The starting design is an 84-residue helical minibinder with no clear predicted placement against its target, an alphaproteobacterial protein annotated as a DSP-PTPase phosphatase fused to an NAD+ kinase domain. The target sequence may cover just one domain.

Target: MSAAAVVIAVALLLPGKSAGEAPFADALGSLVEHYDRRTPAIASSGEIRENAYGRLAELGFESILDLRVPEEGAEKEKLDVEARGMRYFNIPMGYAIPSEEEIAQFKRIVEDAENLPLLFHGVFANRAGSMWALYRARGGIPVEQAYEEGRTAGLKGRRATAVREALGLE

Starting binder: MKKEDLKTEKDIYDMMFGIAKGIMKNIKGEDGDPDKEVEVTEEEMLKIVSKDPLPDEEKEEDAKFMLEFFKEHKEEIQKIVQSF

The two are predicted to dock like this:
């Protein structure tokens, strides 16, 4: 076993200092729509209420990743997030499921430990569910499991059908 | 929101998004099928504006304006709902 392999294994066993855990849903109550953790460090949701950003910062979120288009309030959210010392990212998603480029951008953001814990969100969690399903499948999670994770995150309706097709399911 | 508050294209889009979110929240859970397409209708809009039972003349005028706005922008509001 090479020294590089040993270093990699040790790094994987030690959680990063900046990668604290996302709160459980009960800490947020009704402040964030359809909130839950996807991993200990990454959470997904729908809409964040205007008065929630201070609480999200208090609970230890490092970053907010907004999947909404600018017309949905991305500019105002950026100001609210950054005023509380968190980082703001935006991958504007329209009607379609995320493109390969959008999935790659999502991956780069959520796999950077300096951005964790992170909350990514839309309005009704549908876009968030589609992004999560495709991200997970591209990361090697079995497609049935990736789809089910997307559904529990909020993936539904026409977008769910499109994700099934993209994953080769039924 | 009042008629005079709709001065820019952004103001108009903000109101359409607000109506779309309100319709989605109001319909959420009605039949328990998360995959059912949501159709924006005057009936659903009437349910939203009628939730405020107070006989306030300003509220009645605001509700009438909201219904007229909905009728004028129904197709765009439907597209916004579909994007959620």
């Amino acid at each position: 076993m090479s020294a590089a392999a040993v270093v990699i294994a040790v790094a994987l066993l030690l959680p990063g200092k900046s990668a604290g855990e996302a709160p459980f849903a009960d800490a947020l109550g009704s402040l964030v729509e359809h909130y839950d953790r996807r991993t200990p460090a990454i959470a997904s949701s729908g809409e964040i209420r205007e008065n929630a950003y201070g609480r999200l910062a208090e609970l230890g979120f490092e970053s907010i990743l907004d999947l909404r288009v600018p017309e949905e309030g991305a500019e105002k959210e950026k100001l609210d997030v950054e005023a509380r010392g968190m980082r703001y990212f935006n991958i504007p998603m329209g009607y379609a499921i995320p493109s390969e480029e959008e999935i790659a951008q999502f991956k780069r953001i959520v796999e950077d430990a300096e951005n964790l814990p992170l909350l990514f969100h839309g309005v009704f969690a549908n876009r968030a569910g589609s992004m999560w399903a495709l991200y997970r499948a591209r990361g090697g999670i079995p497609v049935e499991q990736a789809y089910e994770e997307g559904r529990t995150a909020g993936l539904k309706g026409r977008r769910a059908t499109a994700v099934r097709e993209a994953l080769g399911l039924e | 929101m009042k008629k005079e508050d709709l001065k820019t294209e952004k103001d108009i889009y903000d109101m359409m998004f607000g109506i779309a979110k309100g319709i989605m929240k109001n319909i959420k859970g009605e039949d328990g099928d998360p995959d059912k397409e949501v159709e924006v209708t005057e009936e659903e809009m009437l349910k939203i504006v009628s939730k405020d039972p107070l006989p306030d003349e300003e509220k009645e005028e605001d509700a009438k304006f909201m219904l007229e706005f909905f009728k004028e922008h129904k197709e765009e509001i439907q597209k916004i709902v579909q994007s959620f």

All structures and outcomes here are computational predictions, and none has been measured by experiment. Every mutation is in the binder, and each mutant is compared with the parent sequence, meaning the best design up to that point.

## Two loop positions

Q: What happens when D35S removes a charge from one loop and F84Y adds a hydroxyl to the C-terminal residue?

A: The mutant ranks worse, and the parent sequence stays. Neither design has a reliable placement on the target, so contacts cannot explain the difference.

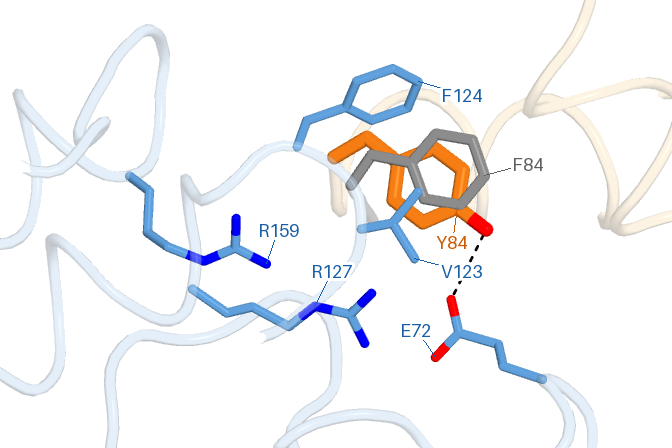
F84Y is shown with target residues including Val123, Phe124 and Arg127, with the old side chain gray, the new one orange and the target blue. The close-ups each come from a single predicted structure, whose polar contacts are dashed; a bond that most other predictions lack is treated as absent in the text.

## Histidine at position 17

Q: How does F17H, in the first helix, fare?

A: It is predicted to boost binding and is carried forward. Where the Phe17 design has no settled pose, His17 lies against the target's Glu72 and hydrogen bonds to it. Histidine keeps a flat ring but adds polar nitrogens, which plausibly suits a carboxylate and helps locate the helix.

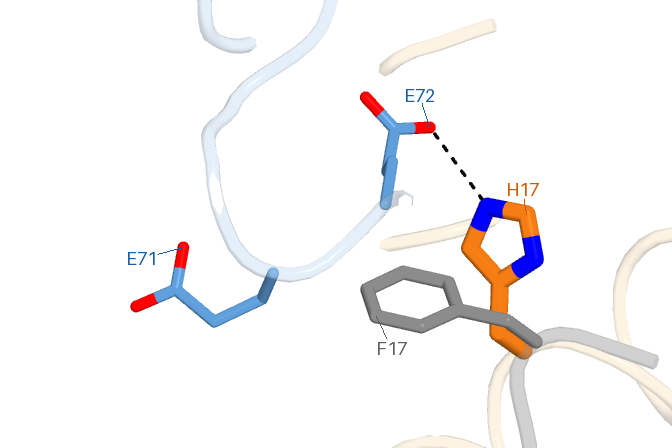
F17H is shown with the target's Glu71 and Glu72.

## Positions 13 and 21

Q: What do Y13K and K21H do together in the first helix?

A: The pair scores far below the parent sequence and is dropped. In the parent, Tyr13 rests on the target's Glu71, while Lys21 forms a salt bridge with its Glu47 and touches its Val123. The mutant has no dependable pose. Losing the ring or the bridge could matter, but the effects cannot be separated.

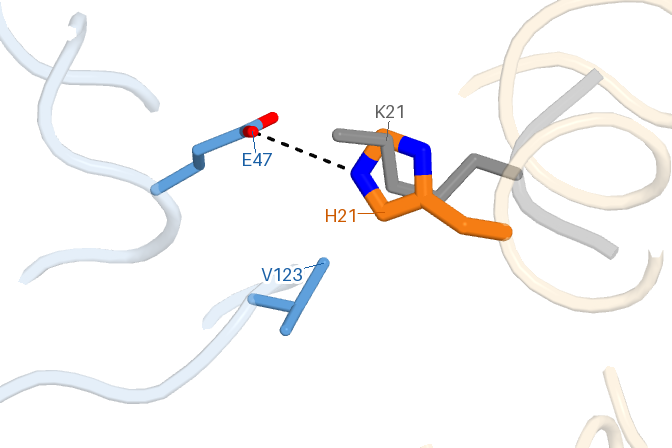
K21H is shown with the target's Glu47 and Val123.

## Tyrosine at position 33

Q: What follows from D33Y, which puts an aromatic ring in the loop after the first helix?

A: The ranking is essentially unchanged, so the parent sequence stays. Binder Asp33 has no lasting contact, whereas Tyr33 lies on the target's Phe124 and Lys156. Binder Asp35 and Glu37 gain salt bridges to target Arg151 and Arg158, respectively, but other contacts go, including the bridge from binder Lys25 to target Glu47. Gains and losses seem to cancel.

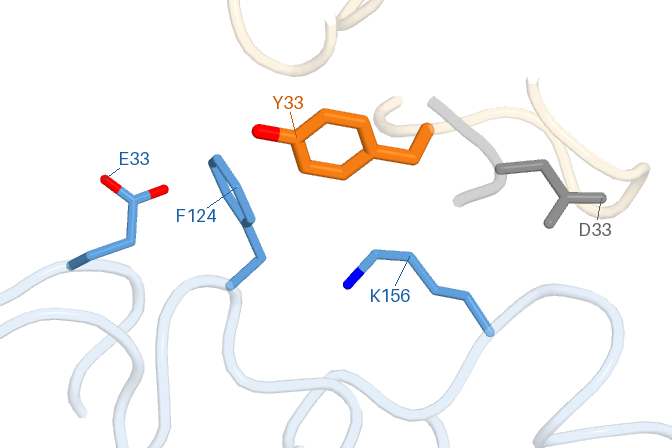
D33Y is shown with the target's Glu33, Phe124 and Lys156, with the old binder laid onto the new pose.

## Positions 24, 82 and 83

Q: How does the calculation treat M24G in the first helix, combined with Q82A and S83D in the third?

A: It strongly disfavors the mutant, which is set aside. In the parent, Met24 touches the target's Phe124, while Gln82 and Ser83 meet its Tyr95 and make backbone hydrogen bonds to its Arg158 and Arg159, respectively. The mutant's placement becomes uncertain. Glycine removes a greasy side chain and tends to loosen helices, but any of these mutations could be responsible.

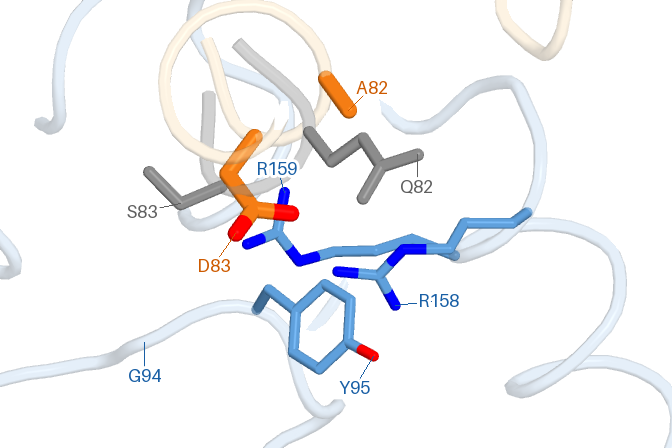
S83D and Q82A are shown with the target's Tyr95, Arg158 and Arg159, with the mutant laid onto the earlier pose.

## Histidine at position 25

Q: What is the effect of K25H in the first helix?

A: It scores level with the parent sequence and is not adopted. Lys25 pairs with the target's Glu47, while His25 instead hydrogen bonds to the target's Glu33, and both touch its Phe124. Binder Gln82 also loses its backbone bond to target Arg158. One polar contact with a glutamate apparently substitutes for another.

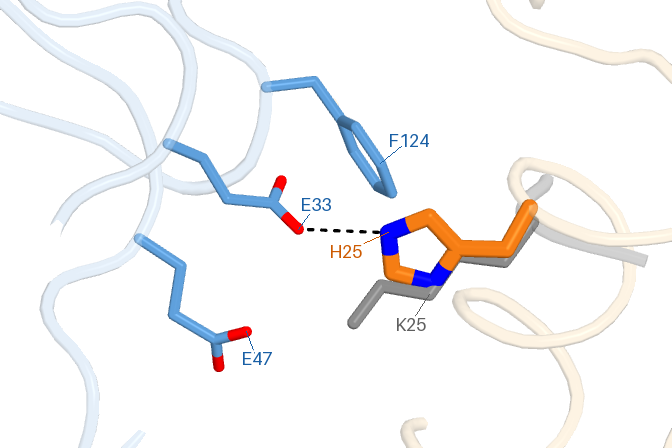
K25H is shown with the target's Glu33, Glu47 and Phe124.

## Positions 13 and 83

Q: Y13F and S83M each make a side chain less polar, so where does this mutant rank?

A: It ranks higher and becomes the parent sequence. Phe13 keeps the contact with target Glu71 and adds Glu72. Ser83 lies on target Tyr95, whereas the longer Met83 reaches target Val69, Glu72 and Gly94, keeping the backbone hydrogen bond to Arg159 and adding one to Arg127. Binder Gln82 and Phe84 lose backbone bonds to the target. Closer packing may outweigh those losses, though neither mutation is tested alone.

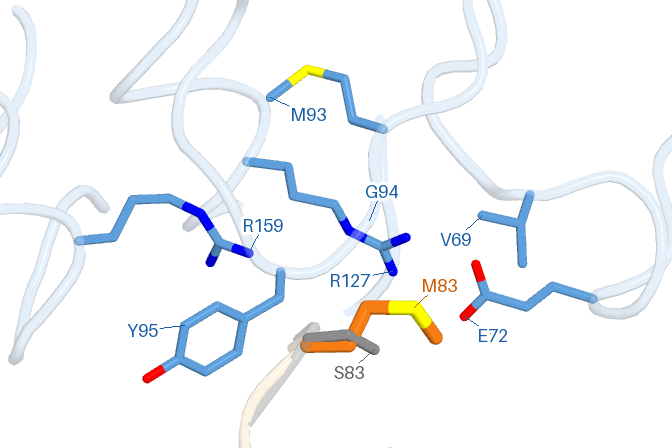
S83M is shown with target residues including Val69, Glu72, Gly94, Arg127 and Arg159.

## Positions 21, 30 and 84

Q: What comes of combining K21F in the first helix, E30R in the following loop and F84I at the C-terminus?

A: The calculation favors the trio, and all three are kept. Phe21 gives up the lysine's salt bridge but spreads across the target's Glu33, Glu47, Val123 and Phe124. Glu30 only grazes target Lys156, while Arg30 lies against target His34. Ile84 still touches target Val123 and Phe124 and adds a backbone-to-backbone hydrogen bond with the latter.

Meanwhile binder Lys25 switches its bridge from target Glu47 to Glu33, and binder His17 reaches target Val123. Better cover of the hydrophobic Val123 and Phe124 patch is a reasonable explanation, but the credit belongs to the group.

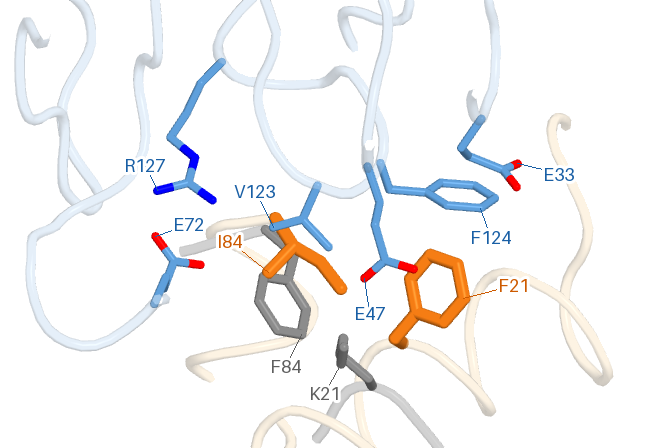
F84I and K21F are shown with target residues including Glu33, Glu47, Val123 and Phe124.

## Glutamate at position 51

Q: What does K51E, a charge reversal in the second helix, do?

A: It is predicted to diminish binding sharply and is rejected. Neither side chain holds a contact with the target, so there is no direct explanation. Elsewhere, binder His17, Arg30 and Pro34 lose touch with target Val123, His34 and Gly157, respectively, while binder Asp35 and Glu37 gain salt bridges. The effect may be indirect, through the binder's fold or overall charge.

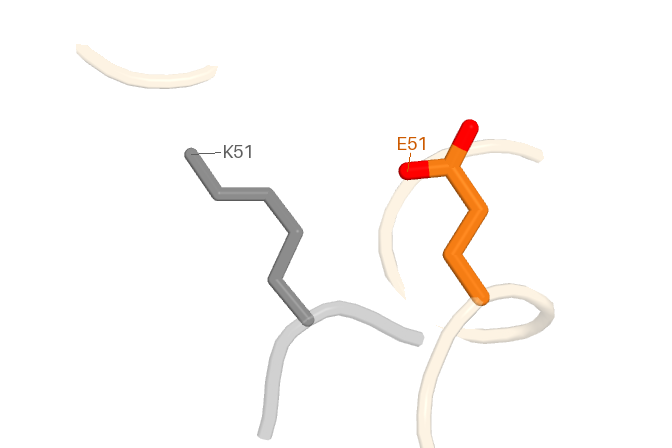
K51E is shown with the old binder laid onto the new pose, and no target residue is near enough to be drawn.

## Alanine at position 35

Q: How does D35A, which trims a loop side chain to a methyl group, compare?

A: It ranks far lower, leaving the parent sequence in place. Asp35 sits against the target's Gly157 and Arg158, forming both a salt bridge with that arginine and a hydrogen bond to its backbone. Ala35 merely touches Arg158. The carboxylate therefore appears to anchor this loop.

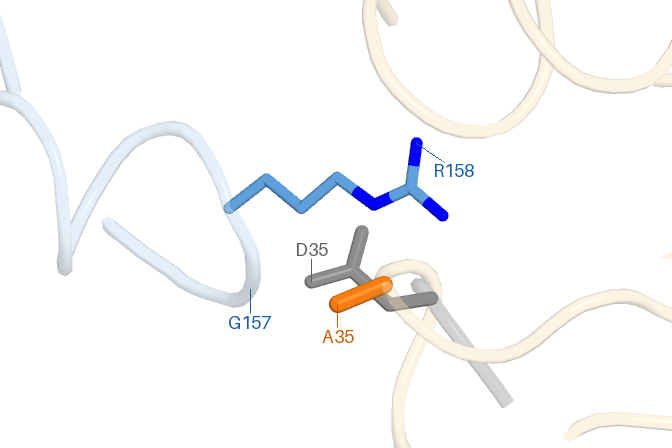
D35A is shown with the target's Gly157 and Arg158.

## Positions 14 and 24

Q: What happens with D14Y and M24I, both in the first helix?

A: This mutant scores below the parent sequence and is not kept. Asp14 just brushes the target's Glu71, and Tyr14 finds no stable partner. Ile24 touches target Phe124 as Met24 does, and binder Arg30 gains a salt bridge to target Glu33. These contacts do not account for the decline.

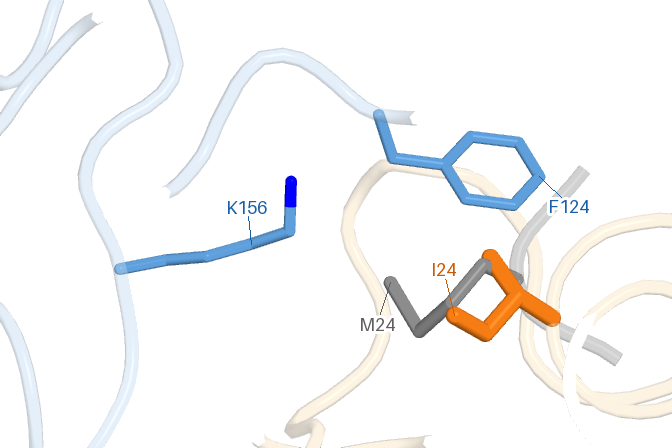
M24I is shown with the target's Phe124 and Lys156.

## Leucine at position 25

Q: How does K25L fare beside the target's Glu33 and Phe124?

A: It is heavily disfavored by the calculation, so lysine stays. Leu25 cannot make the lysine's salt bridge to target Glu33 and hardly reaches Phe124. Binder Lys28 takes over the bridge, but binder His17, Arg30 and Pro34 each lose a contact. Since histidine is tolerated here in an earlier parent, the position seems to need a polar group able to engage a glutamate.

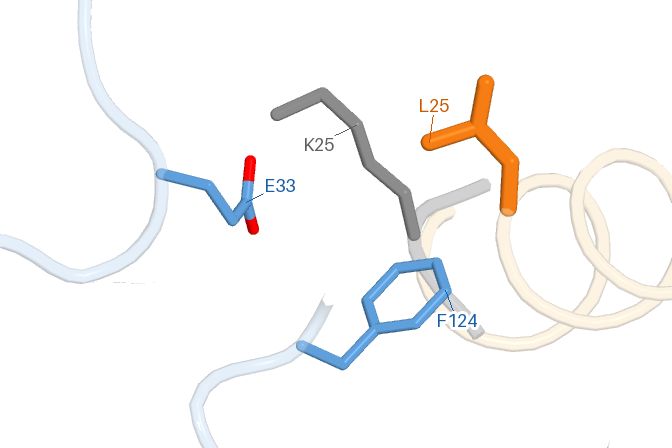
K25L is shown with the target's Glu33 and Phe124.

## Alanine at position 84

Q: What does shortening the C-terminal side chain with I84A do?

A: The mutant ranks much worse and is discarded. Ala84 keeps the backbone bond to target Phe124 and the contact with Val123, but no longer nestles against Phe124. Binder His17 and Phe21 both leave target Val123, and His17 loses its hydrogen bond to target Glu72. Bulk at position 84 probably supports the neighboring interface too.

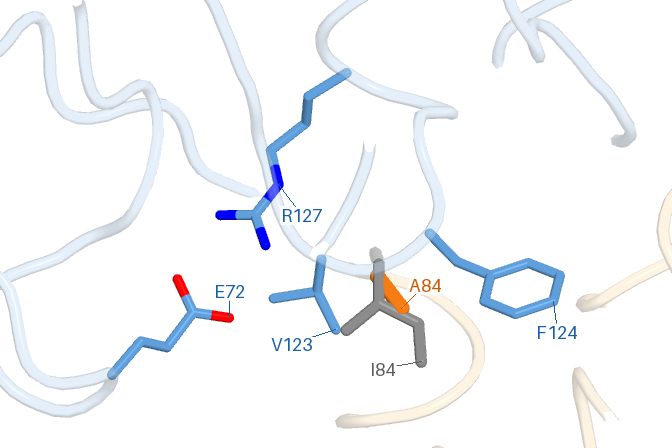
I84A is shown with the target's Glu72, Val123, Phe124 and Arg127.

## Histidine at position 79

Q: Where does K79H, in the third helix, place the design?

A: It scores above the parent sequence and replaces it. Lys79 simply rests on the target's Tyr95, while His79 keeps that contact and also hydrogen bonds to it. Binder Gln82 gains a backbone bond to target Arg159. A compact polar ring may hold the tyrosine more precisely than a flexible lysine does.

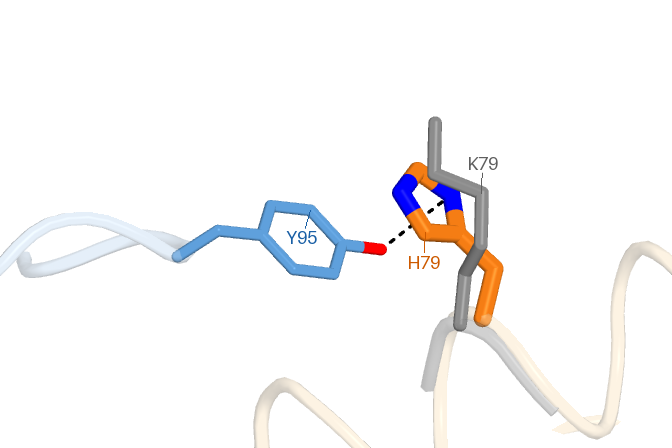
K79H is shown with the target's Tyr95.

## Positions 51 and 82

Q: What results when K51E is paired with Q82L in the third helix?

A: A large drop in binding is predicted, and the parent sequence stands. Glu51 again makes no lasting target contact. Leu82 touches target Tyr95 but lacks the backbone bond from Gln82 to target Arg159, and binder Lys25 comes close to the like-charged target Arg49. K51E alone ranks far worse in the previous parent, so Q82L need not be to blame.

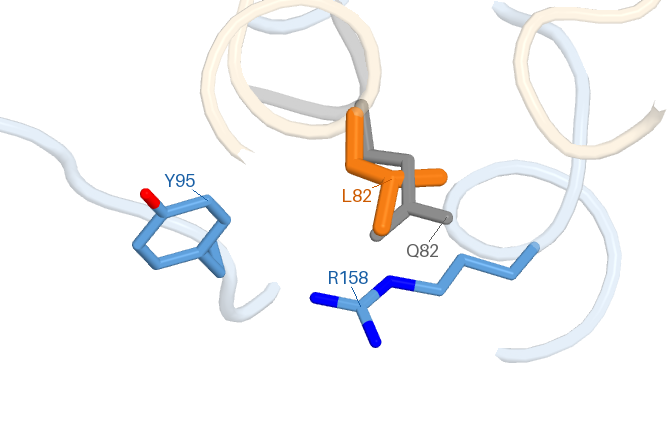
Q82L is shown with the target's Tyr95 and Arg158.

## What the target wants

The best design overall carries Y13F, F17H, K21F, E30R, K79H, S83M and F84I. It ranks far better than the start and has a confidently predicted interface.

Final binder: MKKEDLKTEKDIFDMMHGIAFGIMKNIKGRDGDPDKEVEVTEEEMLKIVSKDPLPDEEKEEDAKFMLEFFKEHKEEIQHIVQMI

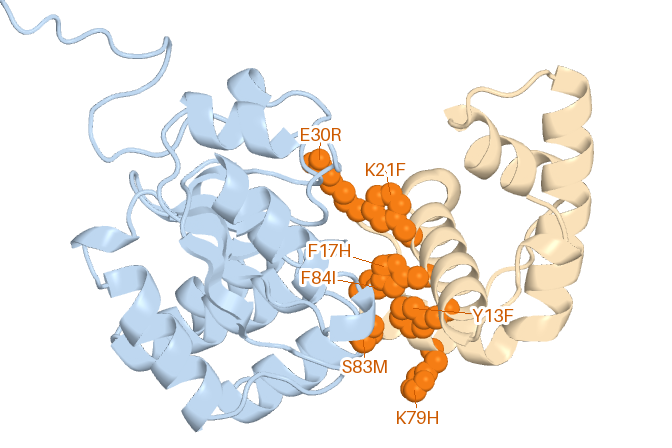
The whole final complex is shown with the target pale blue, the binder pale orange and side chains that differ from the start as orange spheres.

The predictions favor hydrophobic cover for the target's Val123 and Phe124, supplied by binder Phe21, Met24 and Ile84. Around this patch they favor matched polar groups: His17 for target Glu72, Lys25 for target Glu33, Asp35 for target Arg158 and His79 for target Tyr95. Binder Phe13 lies over target Glu71 and Glu72, Arg30 meets target Glu33 and His34, and Met83 fits against target Gly94, Tyr95 and Arg127 while its backbone bonds to Arg127 and Arg159. The support for Phe13, Phe21, Arg30 and Met83 comes only from combined mutations.

The calculation argues against removing the carboxylate at binder position 35, putting leucine in place of the polar side chain at 25, shrinking 84 to alanine, or reversing the charge at 51, even though that residue lies off the interface.